Fitting an antibody to an acylphosphatase

The target, an acylphosphatase from Beijerinckiaceae, presents a site where a helix runs beside beta strands and charged side chains mingle with hydrophobic ones. A binder has to cover the greasy parts without stranding the polar groups next to them. Nothing here was measured: both the structures and the effects on binding are computed predictions.

The target sequence is: MSERALHVRVTGRVQGVNYRNFTVTAARGLAVEGWVRNCEDGSVEAALRGPGQALSDLIGIMRKGPPQGQVDDLEVRSADHGAAAEPPRDAYVF

The starting antibody Fv is: VH: EVQLVQSGAEVKKPGSSVKVSCKASGYTFTDHNMHWVRQAPGQGLEWIGYIDPEDGKTKYAQKFQGRVTLTSDKSTSTAYMELSSLRSEDTAVYYCARALKYSNAFDVWGQGTTVTVSS VL: DIQMTQSPSSLSASVGDRVTITCRASEHVGAALSWYQQKPGKVPKLLIYNTIFEHEGVPSRFSGSGSGTDFTLTISSLQPEDVATYYCQHSWDDRITFGQGTRLEIK

Predicted complex (target, then binder):
């Protein structure tokens, strides 16, 4: 079990639907560290760090999203481990 | 150890039905969807449908809608697939497979049940 | 339903070769893409899920990549025991579709 770091971008009706708080709650339940924020283009992005199983579980939860939202696409790529520890000022941290 | 143990091989006539069982052990049965997949001789994998054992929700591939019924029994941790109006094209190995809790990747597969449909 | 098309349908390669198998979805499936290995006479085995995550016990020579509609399984250095048929599978929604499979042989 090795830790991985990921960057995730989510598009669709994902702002103004409680998506960031939904993500924070799920991440804390899985002991995944990182942050999530709204982007100016209407997307949501996150940087995540944790065990591969926990990260994959969180991605599955994020793909479904909160009941008020609609996820149209979710992209995942590997990220530098430091990205999850350096949240932007407007990010929700977990 | 997580295991899925399926019922034995079946030989059936066209027009009849078959019911295959899949007994789960080593995990909380209601925490994971159970999927069914078949494989005709020399062919690829074909998804049939799933059941959520917690509430009985099912979804079926369009091809099987109206002919397949998926059920489960929480008390015995057993899932069932019933396929009706059998035809020779239904000759295949039928697998049950457990999905990961938060994704639909299948991490544990039953040993398979061969169903042969012949006149 | 979302259709999954694998390329190539079959291939032969030598031990030590880098092998790539591709999978194309008819619609975006995000990162919800898994790969399975099936050796002759055996049940399928999960290799990769959510595009990039290796399942427990999978050798490090196996890796996955891609997003949206185009996905790749890579074997960095082919071994004799990797002779199998490989399947991709999407799980973007409640409906599942497998690719038609790619049969891999050793020269």
């Amino acid at each position: 079990m090795s830790e991985r770091a990921l960057h995730v971008r989510v598009t669709g009706r994902v702002q103004g639907v409680n998506y960031r708080n939904f993500t924070v709650t799920a991440a804390r339940g899985l002991a995944v560290e990182g942050w999530v924020r709204n982007c100016e283009d209407g997307s949501v992005e996150a940087a995540l760090r944790g065990p591969g199983q926990a990260l994959s579980d969180l991605i599955g939860i994020m793909r479904k999203g909160p009941p008020q939202g609609q996820v149209d696409d979710l992209e995942v790529r590997s990220a530098d481990h430091g990205a999850a520890a350096e949240p932007p000022r407007d990010a929700y941290v977990f | 150890e997580v295991q899925l143990v399926q019922s034995g091989a079946e030989v059936k006539k066209p027009g009849s039905s078959v019911k295959v069982s899949c007994k789960a052990s080593g995990y909380t049965f209601t925490d994971h969807n159970m999927h069914w997949v078949r494989q005709a001789p020399g062919q690829g994998l074909e998804w049939i449908g799933y059941i959520d054992p917690e509430d009985g929700k099912t979804k079926y591939a369009q091809k099987f809608q109206g002919r397949v019924t998926l059920t489960s029994d929480k008390s015995t941790s057993t899932a069932y697939m019933e396929l009706s109006s059998l035809r020779s094209e239904d000759t295949a190995v039928y697998y049950c497979a457990r999905a990961l809790k938060y994704s639909n990747a299948f991490d544990v597969w039953g040993q398979g049940t061969t169903v042969t449909v012949s006149s | 339903d979302i259709q999954m098309t694998q390329s190539p349908s079959s291939l032969s390669a030598s031990v030590g070769d880098r092998v790539t198998i591709t999978c194309r979805a008819s619609e975006h499936v995000g990162a919800a893409l898994s790969w399975y290995q099936q050796k002759p006479g055996k049940v399928p085995k999960l290799l990769i899920y959510n595009t990039i995550f290796e399942h427990e016990g999978v050798p490090s020579r196996f890796s996955g990549s891609g997003s949206g509609t185009d996905f790749t399984l890579t074997i960095s250095s082919l071994q004799p025991e990797d002779v199998a048929t490989y399947y991709c599978q999407h799980s973007w929604d409640d409906r599942i579709t497998f690719g038609q499979g790619t049969r891999l042989e050793i020269k």

Binder residues carry the prefix VH or VL and are numbered sequentially along each chain. Residues without a prefix belong to the target. Each round alters the running best, initially the starting design, and is compared with it.

What does VL N50M do in CDR-L2? The asparagine has no assignable contacts, since the starting design lacks a reliable pose. The swap is predicted to boost binding and gives a new running best. Methionine rests against I59 on the helix, and this hydrophobic contact probably helps settle the complex.

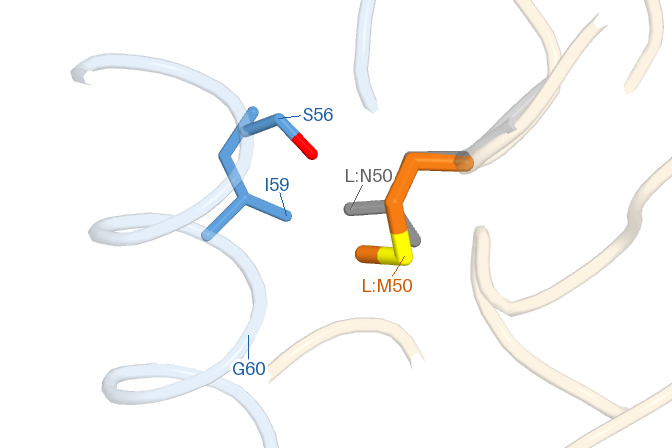
VL N50M near target S56, I59 and G60, with the old side chain gray, the new one orange and target residues blue. In every panel, a dashed line is a polar contact in that particular model; some don't hold up in repeat predictions, and the text doesn't count them.

How does VL I52Q + E54D fare? In CDR-L2, the isoleucine lies against L6 and hydrogen-bonds to R4 through its backbone, while the glutamate forms a salt bridge with R4. The variant is expected to be a much weaker binder and is dropped. No dependable pose remains. Glutamine may be too polar for the strand surface, or aspartate too short for the salt bridge.

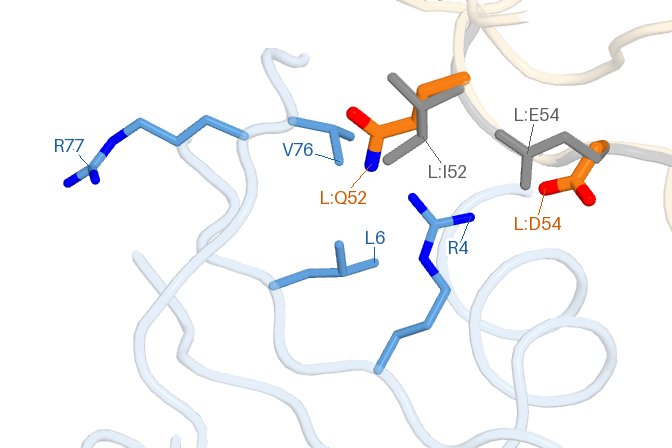
VL I52Q + E54D laid onto the earlier pose, with target R4, L6, V76 and R77.

What comes of VL A32T + Y49P? The CDR-L1 alanine touches R63, and the framework tyrosine leans on S56. Together the swaps are predicted to diminish binding sharply and are set aside. The binder cannot be placed with confidence. Proline could distort the strand leading into CDR-L2, and branched threonine could crowd R63.

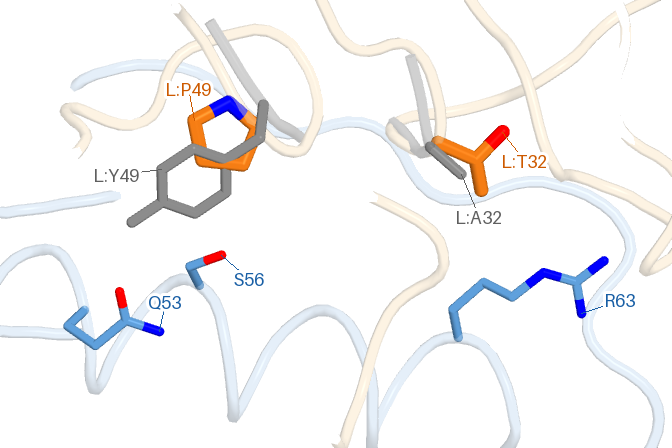
VL A32T + Y49P with target Q53, S56 and R63.

And VL A32Y + S91Q? Both old residues meet R63, the alanine by direct contact and the CDR-L3 serine by a backbone hydrogen bond. A far weaker binder is expected, so the running best stands. Again the pose is uncertain. Both replacements are larger, suggesting limited room around R63, though neither is tested alone.

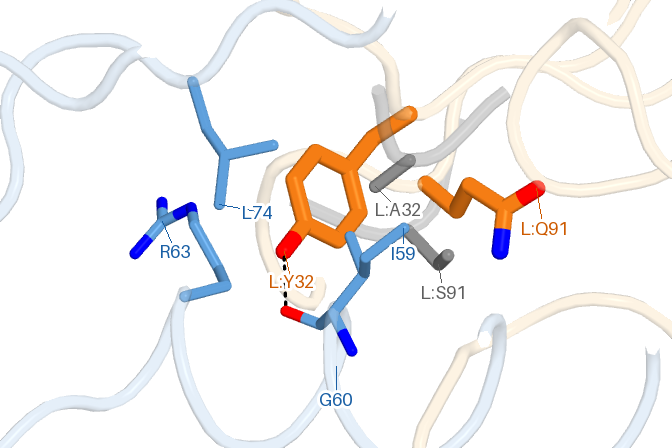
VL A32Y + S91Q with target I59, G60, R63 and L74.

What happens with VL Y49T + M50N? The tyrosine sits against S56 and the methionine against I59. This pair is predicted to boost binding and is carried forward. VL T49 hydrogen-bonds to S56, while VL N50 bonds to both its side chain and backbone and still touches I59. VL A31 gains V76 and VL W92 gains D73, as VL A32 and VL S91 let go of R63. With asparagine restored, only VL Y49T separates this design from the start, so the smaller threonine seems to let asparagine make its polar contacts.

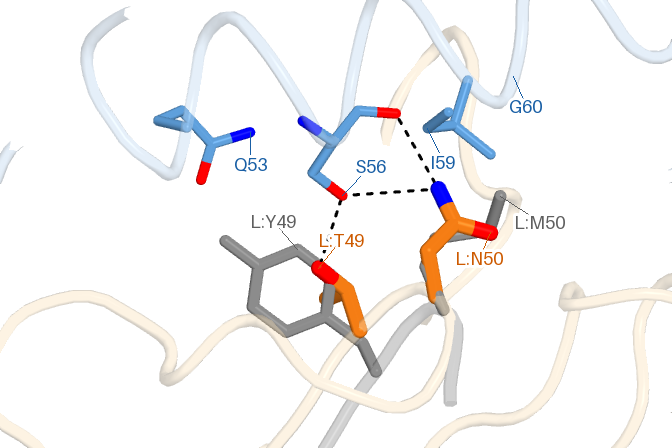
VL Y49T + M50N with target Q53, S56, I59 and G60.

What is the effect of VH Y102I? This CDR-H3 tyrosine lies across D57 and I61 on the helix. The single swap is predicted to diminish binding greatly and is not kept. No clear pose survives. Isoleucine is hydrophobic too, so the broad, flat ring is probably what suits this surface.

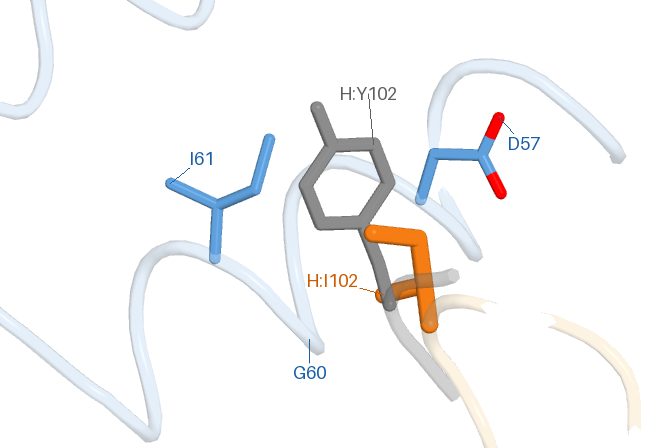
VH Y102I with target D57, G60 and I61.

How about VH Y102R + VL T49R? The tyrosine covers D57 and I61, and the threonine hydrogen-bonds to S56. The result is expected to be a much weaker binder and is discarded. Its placement is unresolved. Arginine might in principle pair with D57, but the swaps remove a ring and put a long, charged chain where a compact one fitted.

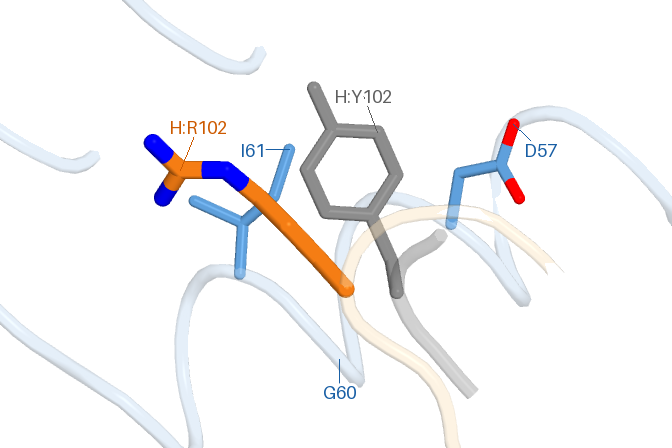
VH Y102R laid onto the earlier pose, with target D57, G60 and I61.

What does VL G30V bring to CDR-L1? The glycine only grazes D73 and L74. Valine is predicted to boost binding, and this design becomes the running best. The new residue nestles against R63, D73 and L74, with a backbone hydrogen bond to R63. That arginine also gains hydrogen bonds from VL N50 and the VH Y102 backbone, plus contact with VL A32, while losing its bond to the VL W92 backbone. VL A31 gives up V76 and a backbone bond with L74. Valine likely fills a gap between helix and strand.

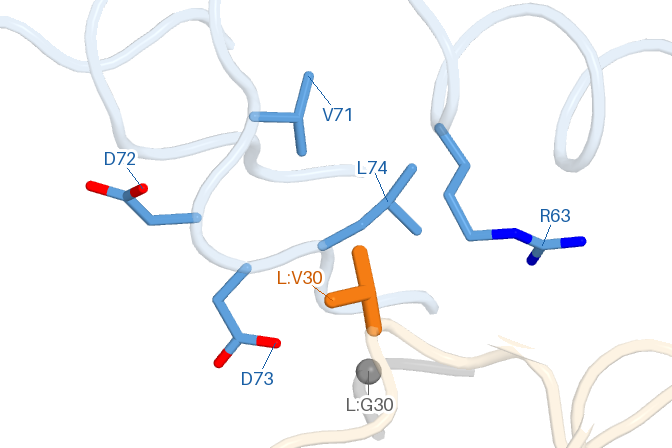
VL G30V with target R63, V71, D72, D73 and L74.

Where does VL N50H + I52V lead? The asparagine bonds to S56 and R63 and touches I59; the isoleucine meets V76 and bonds to R4 through its backbone. The pair is predicted to diminish binding steeply and is rejected. Without a trustworthy pose the cause is open, but histidine may not reproduce the amide's bonding geometry, and valine offers the strands less surface.

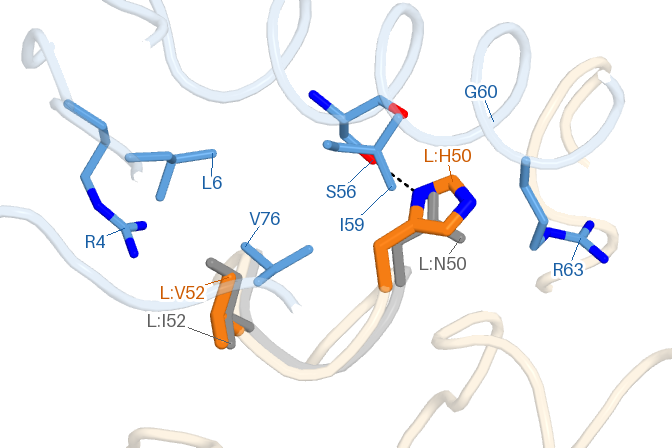
VL N50H + I52V with target R4, L6, S56, I59, G60, R63 and V76.

What follows from VL V29I + N50T? The CDR-L1 valine just brushes R63, while the asparagine links S56, I59 and R63. A far weaker binder is expected, and neither swap stays. The model finds no firm pose. Threonine may be too short to span S56 and R63, though the larger isoleucine could also disturb its loop.

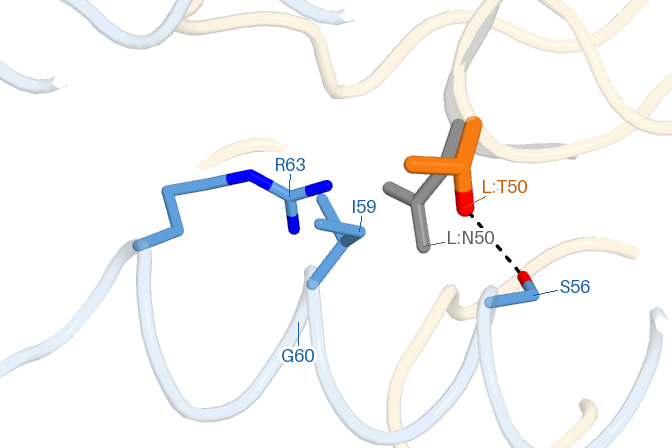
VL N50T with target S56, I59, G60 and R63.

How does VH S103P + VL E54Q turn out? The CDR-H3 serine makes only glancing contact with R63, and the glutamate pairs with R4. These swaps are predicted to diminish binding heavily and are left behind. The binding mode becomes uncertain. Neutral glutamine cannot form the salt bridge, and proline may bend the loop that carries VH Y102.

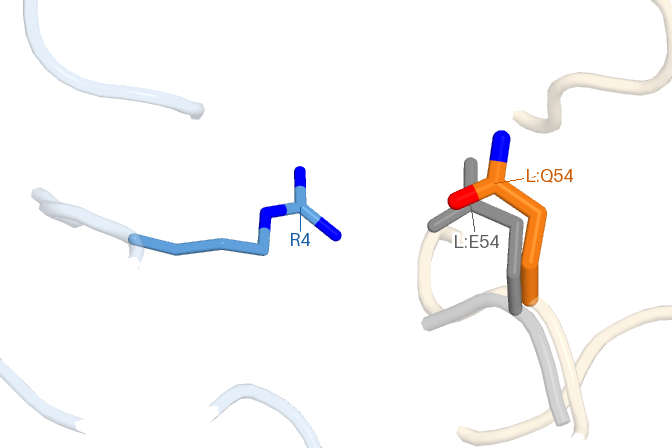
VL E54Q with target R4.

What about VH K57N + VH N104G + VL I96W? These residues, in CDR-H2, CDR-H3 and CDR-L3 respectively, have no lasting contact with the target. The variant is expected to be a stronger binder, and all three swaps are adopted. The replacements make no lasting contact either, so the interface does not explain the gain.

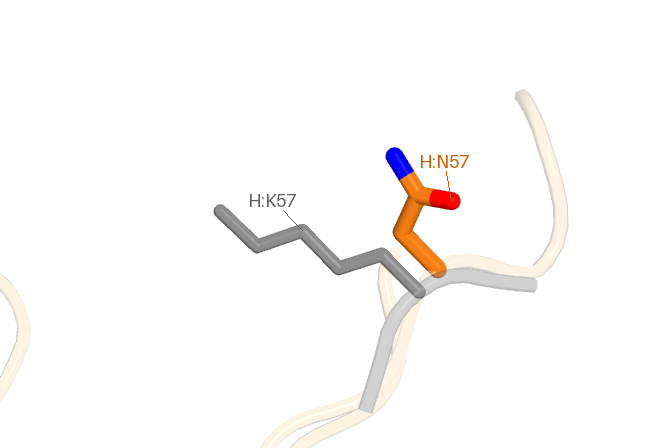
VH K57N, with no target residue close enough to be drawn.

What results from VH N57E + VL V30R + VL I52L? The asparagine is off the interface, the valine sits among R63, D73 and L74, and the isoleucine meets V76 and R4. The trio is predicted to diminish binding markedly and is dropped. VH E57 stays clear of the target. VL R30 keeps R63 and D73 and bonds to the backbone of D72, but loses L74. VL L52 touches V76 and R77 without the bond to R4, and VH Y102 loses its bond to R63. The new polar contact may be poor compensation, especially with added positive charge beside R63.

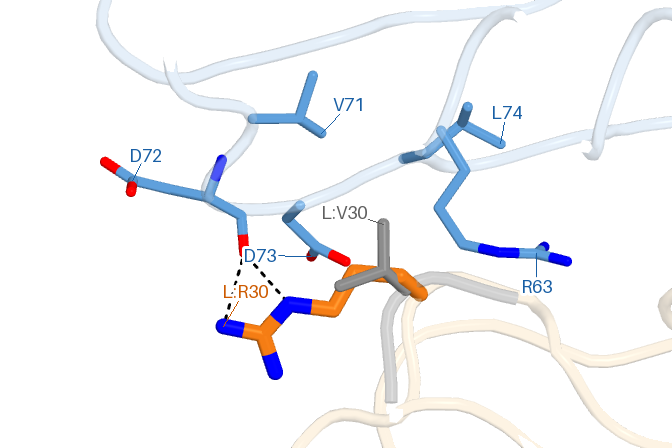
VL V30R with target R63, V71, D72, D73 and L74.

How does VH Y102R + VL V29L + VL F53L compare? The tyrosine engages D57, I61 and R63, the valine skims R63, and the CDR-L2 phenylalanine covers L6, G52, L55, S56 and I59. A much weaker binder is expected, leaving the running best in place. VH R102 retains D57 and I61 but not the backbone bond to R63, and VL L29 leaves the target. VL L53 keeps L6, L55 and S56, while VL I52 adds L6 and R77. The missing tyrosine is a plausible cause, given the earlier swaps there.

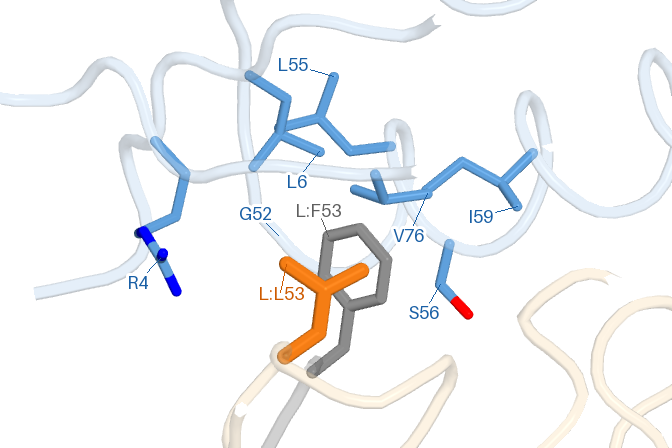
VL F53L with target R4, L6, G52, L55, S56, I59 and V76.

What does VH H32S do in CDR-H1? The histidine has no persistent target contact. Binding is predicted to stay about the same, and the swap is not retained. Serine makes no such contact either, which probably explains the indifference.

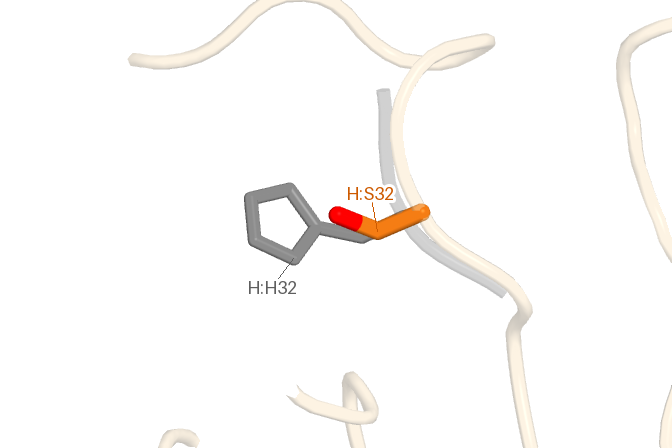
VH H32S, with no target residue near enough to be drawn.

And VL F53L + D93N? The phenylalanine spans L6 and the helix, while the CDR-L3 aspartate has no stable contact. The pair is predicted to boost binding and enters the running best. Leucine touches R4, L6, L55 and S56, releasing G52 and I59, and VL N93 stays off the target. VL A31 gains L74, VL I52 gains R77, and VH Y102 trades its R63 bond for contact with G60. Leucine may allow closer seating, or removing a negative charge may help. Its earlier setback therefore probably came from the accompanying swaps.

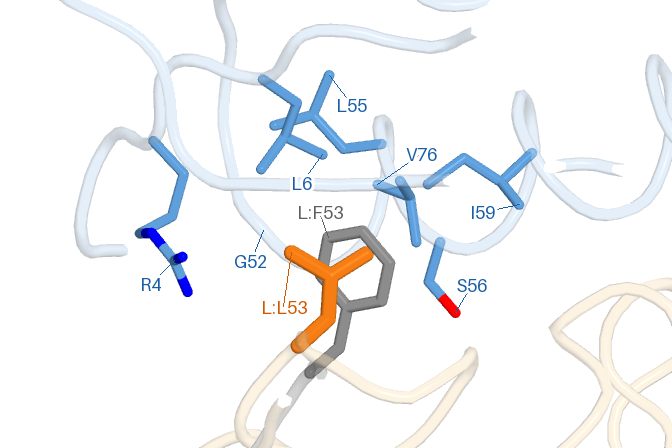
VL F53L with target R4, L6, G52, L55, S56, I59 and V76.

What does VL A31F + L53Y + E54D give? The alanine touches L74, the leucine contacts R4, L6, L55 and S56, and the glutamate pairs with R4. This variant is expected to be a far weaker binder and is not kept. No convincing pose emerges. Two new rings may crowd the interface, and aspartate again shortens the reach toward R4.

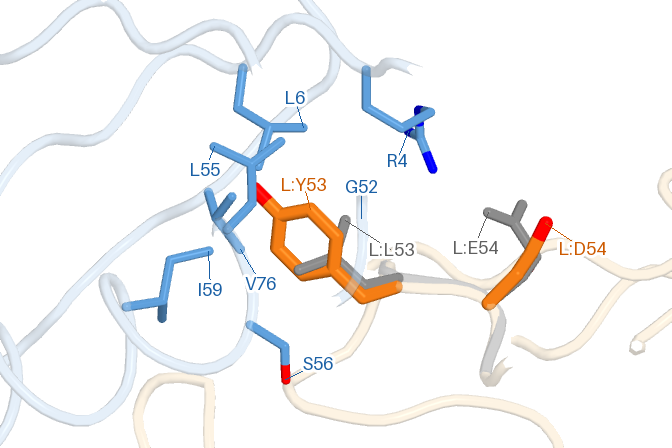
VL A31F + L53Y + E54D laid onto the earlier pose, with target R4, L6, G52, L55, S56, I59 and V76.

The best design overall carries VH K57N + N104G and VL G30V + Y49T + F53L + D93N + I96W. It has a confidently modelled interface and is expected to be a much stronger binder than the start.

Its sequence is: VH: EVQLVQSGAEVKKPGSSVKVSCKASGYTFTDHNMHWVRQAPGQGLEWIGYIDPEDGNTKYAQKFQGRVTLTSDKSTSTAYMELSSLRSEDTAVYYCARALKYSGAFDVWGQGTTVTVSS VL: DIQMTQSPSSLSASVGDRVTITCRASEHVVAALSWYQQKPGKVPKLLITNTILEHEGVPSRFSGSGSGTDFTLTISSLQPEDVATYYCQHSWNDRWTFGQGTRLEIK

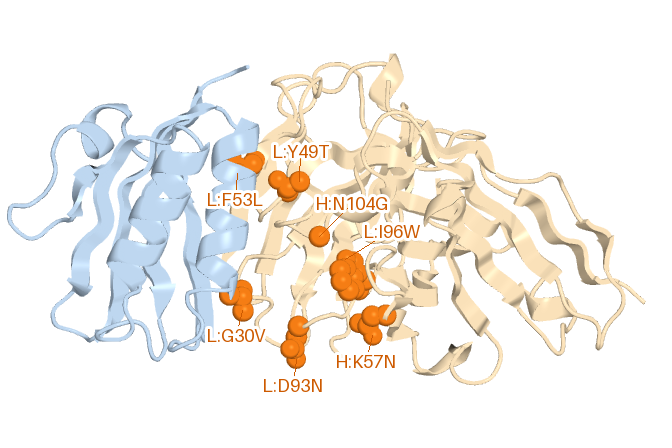
The final complex, with the target pale blue, the binder pale orange and side chains that differ from the start as orange spheres.

The predictions favor an interface carried mostly by VL, with the ring of VH Y102 lying over D57, G60 and I61. Along the helix, they favor compact hydrogen-bonding side chains, VL T49 and VL N50, facing S56, with the asparagine also reaching R63. A small branched hydrophobe at VL 30 fits among R63, D73 and L74, supported by VL H28 bonding to D73 and VL W92 lying against R63. Toward the strands, aliphatic VL I52 and VL L53 cover L6 and its neighbors, and VL E54 supplies a long acidic partner for R4.

The predictions argue most directly against replacing VH Y102. They also disfavor enlarging VL A31 or VL A32, shortening or neutralizing VL E54, and placing proline or arginine at the contact positions tried, although those lessons come from combined swaps and are less certain.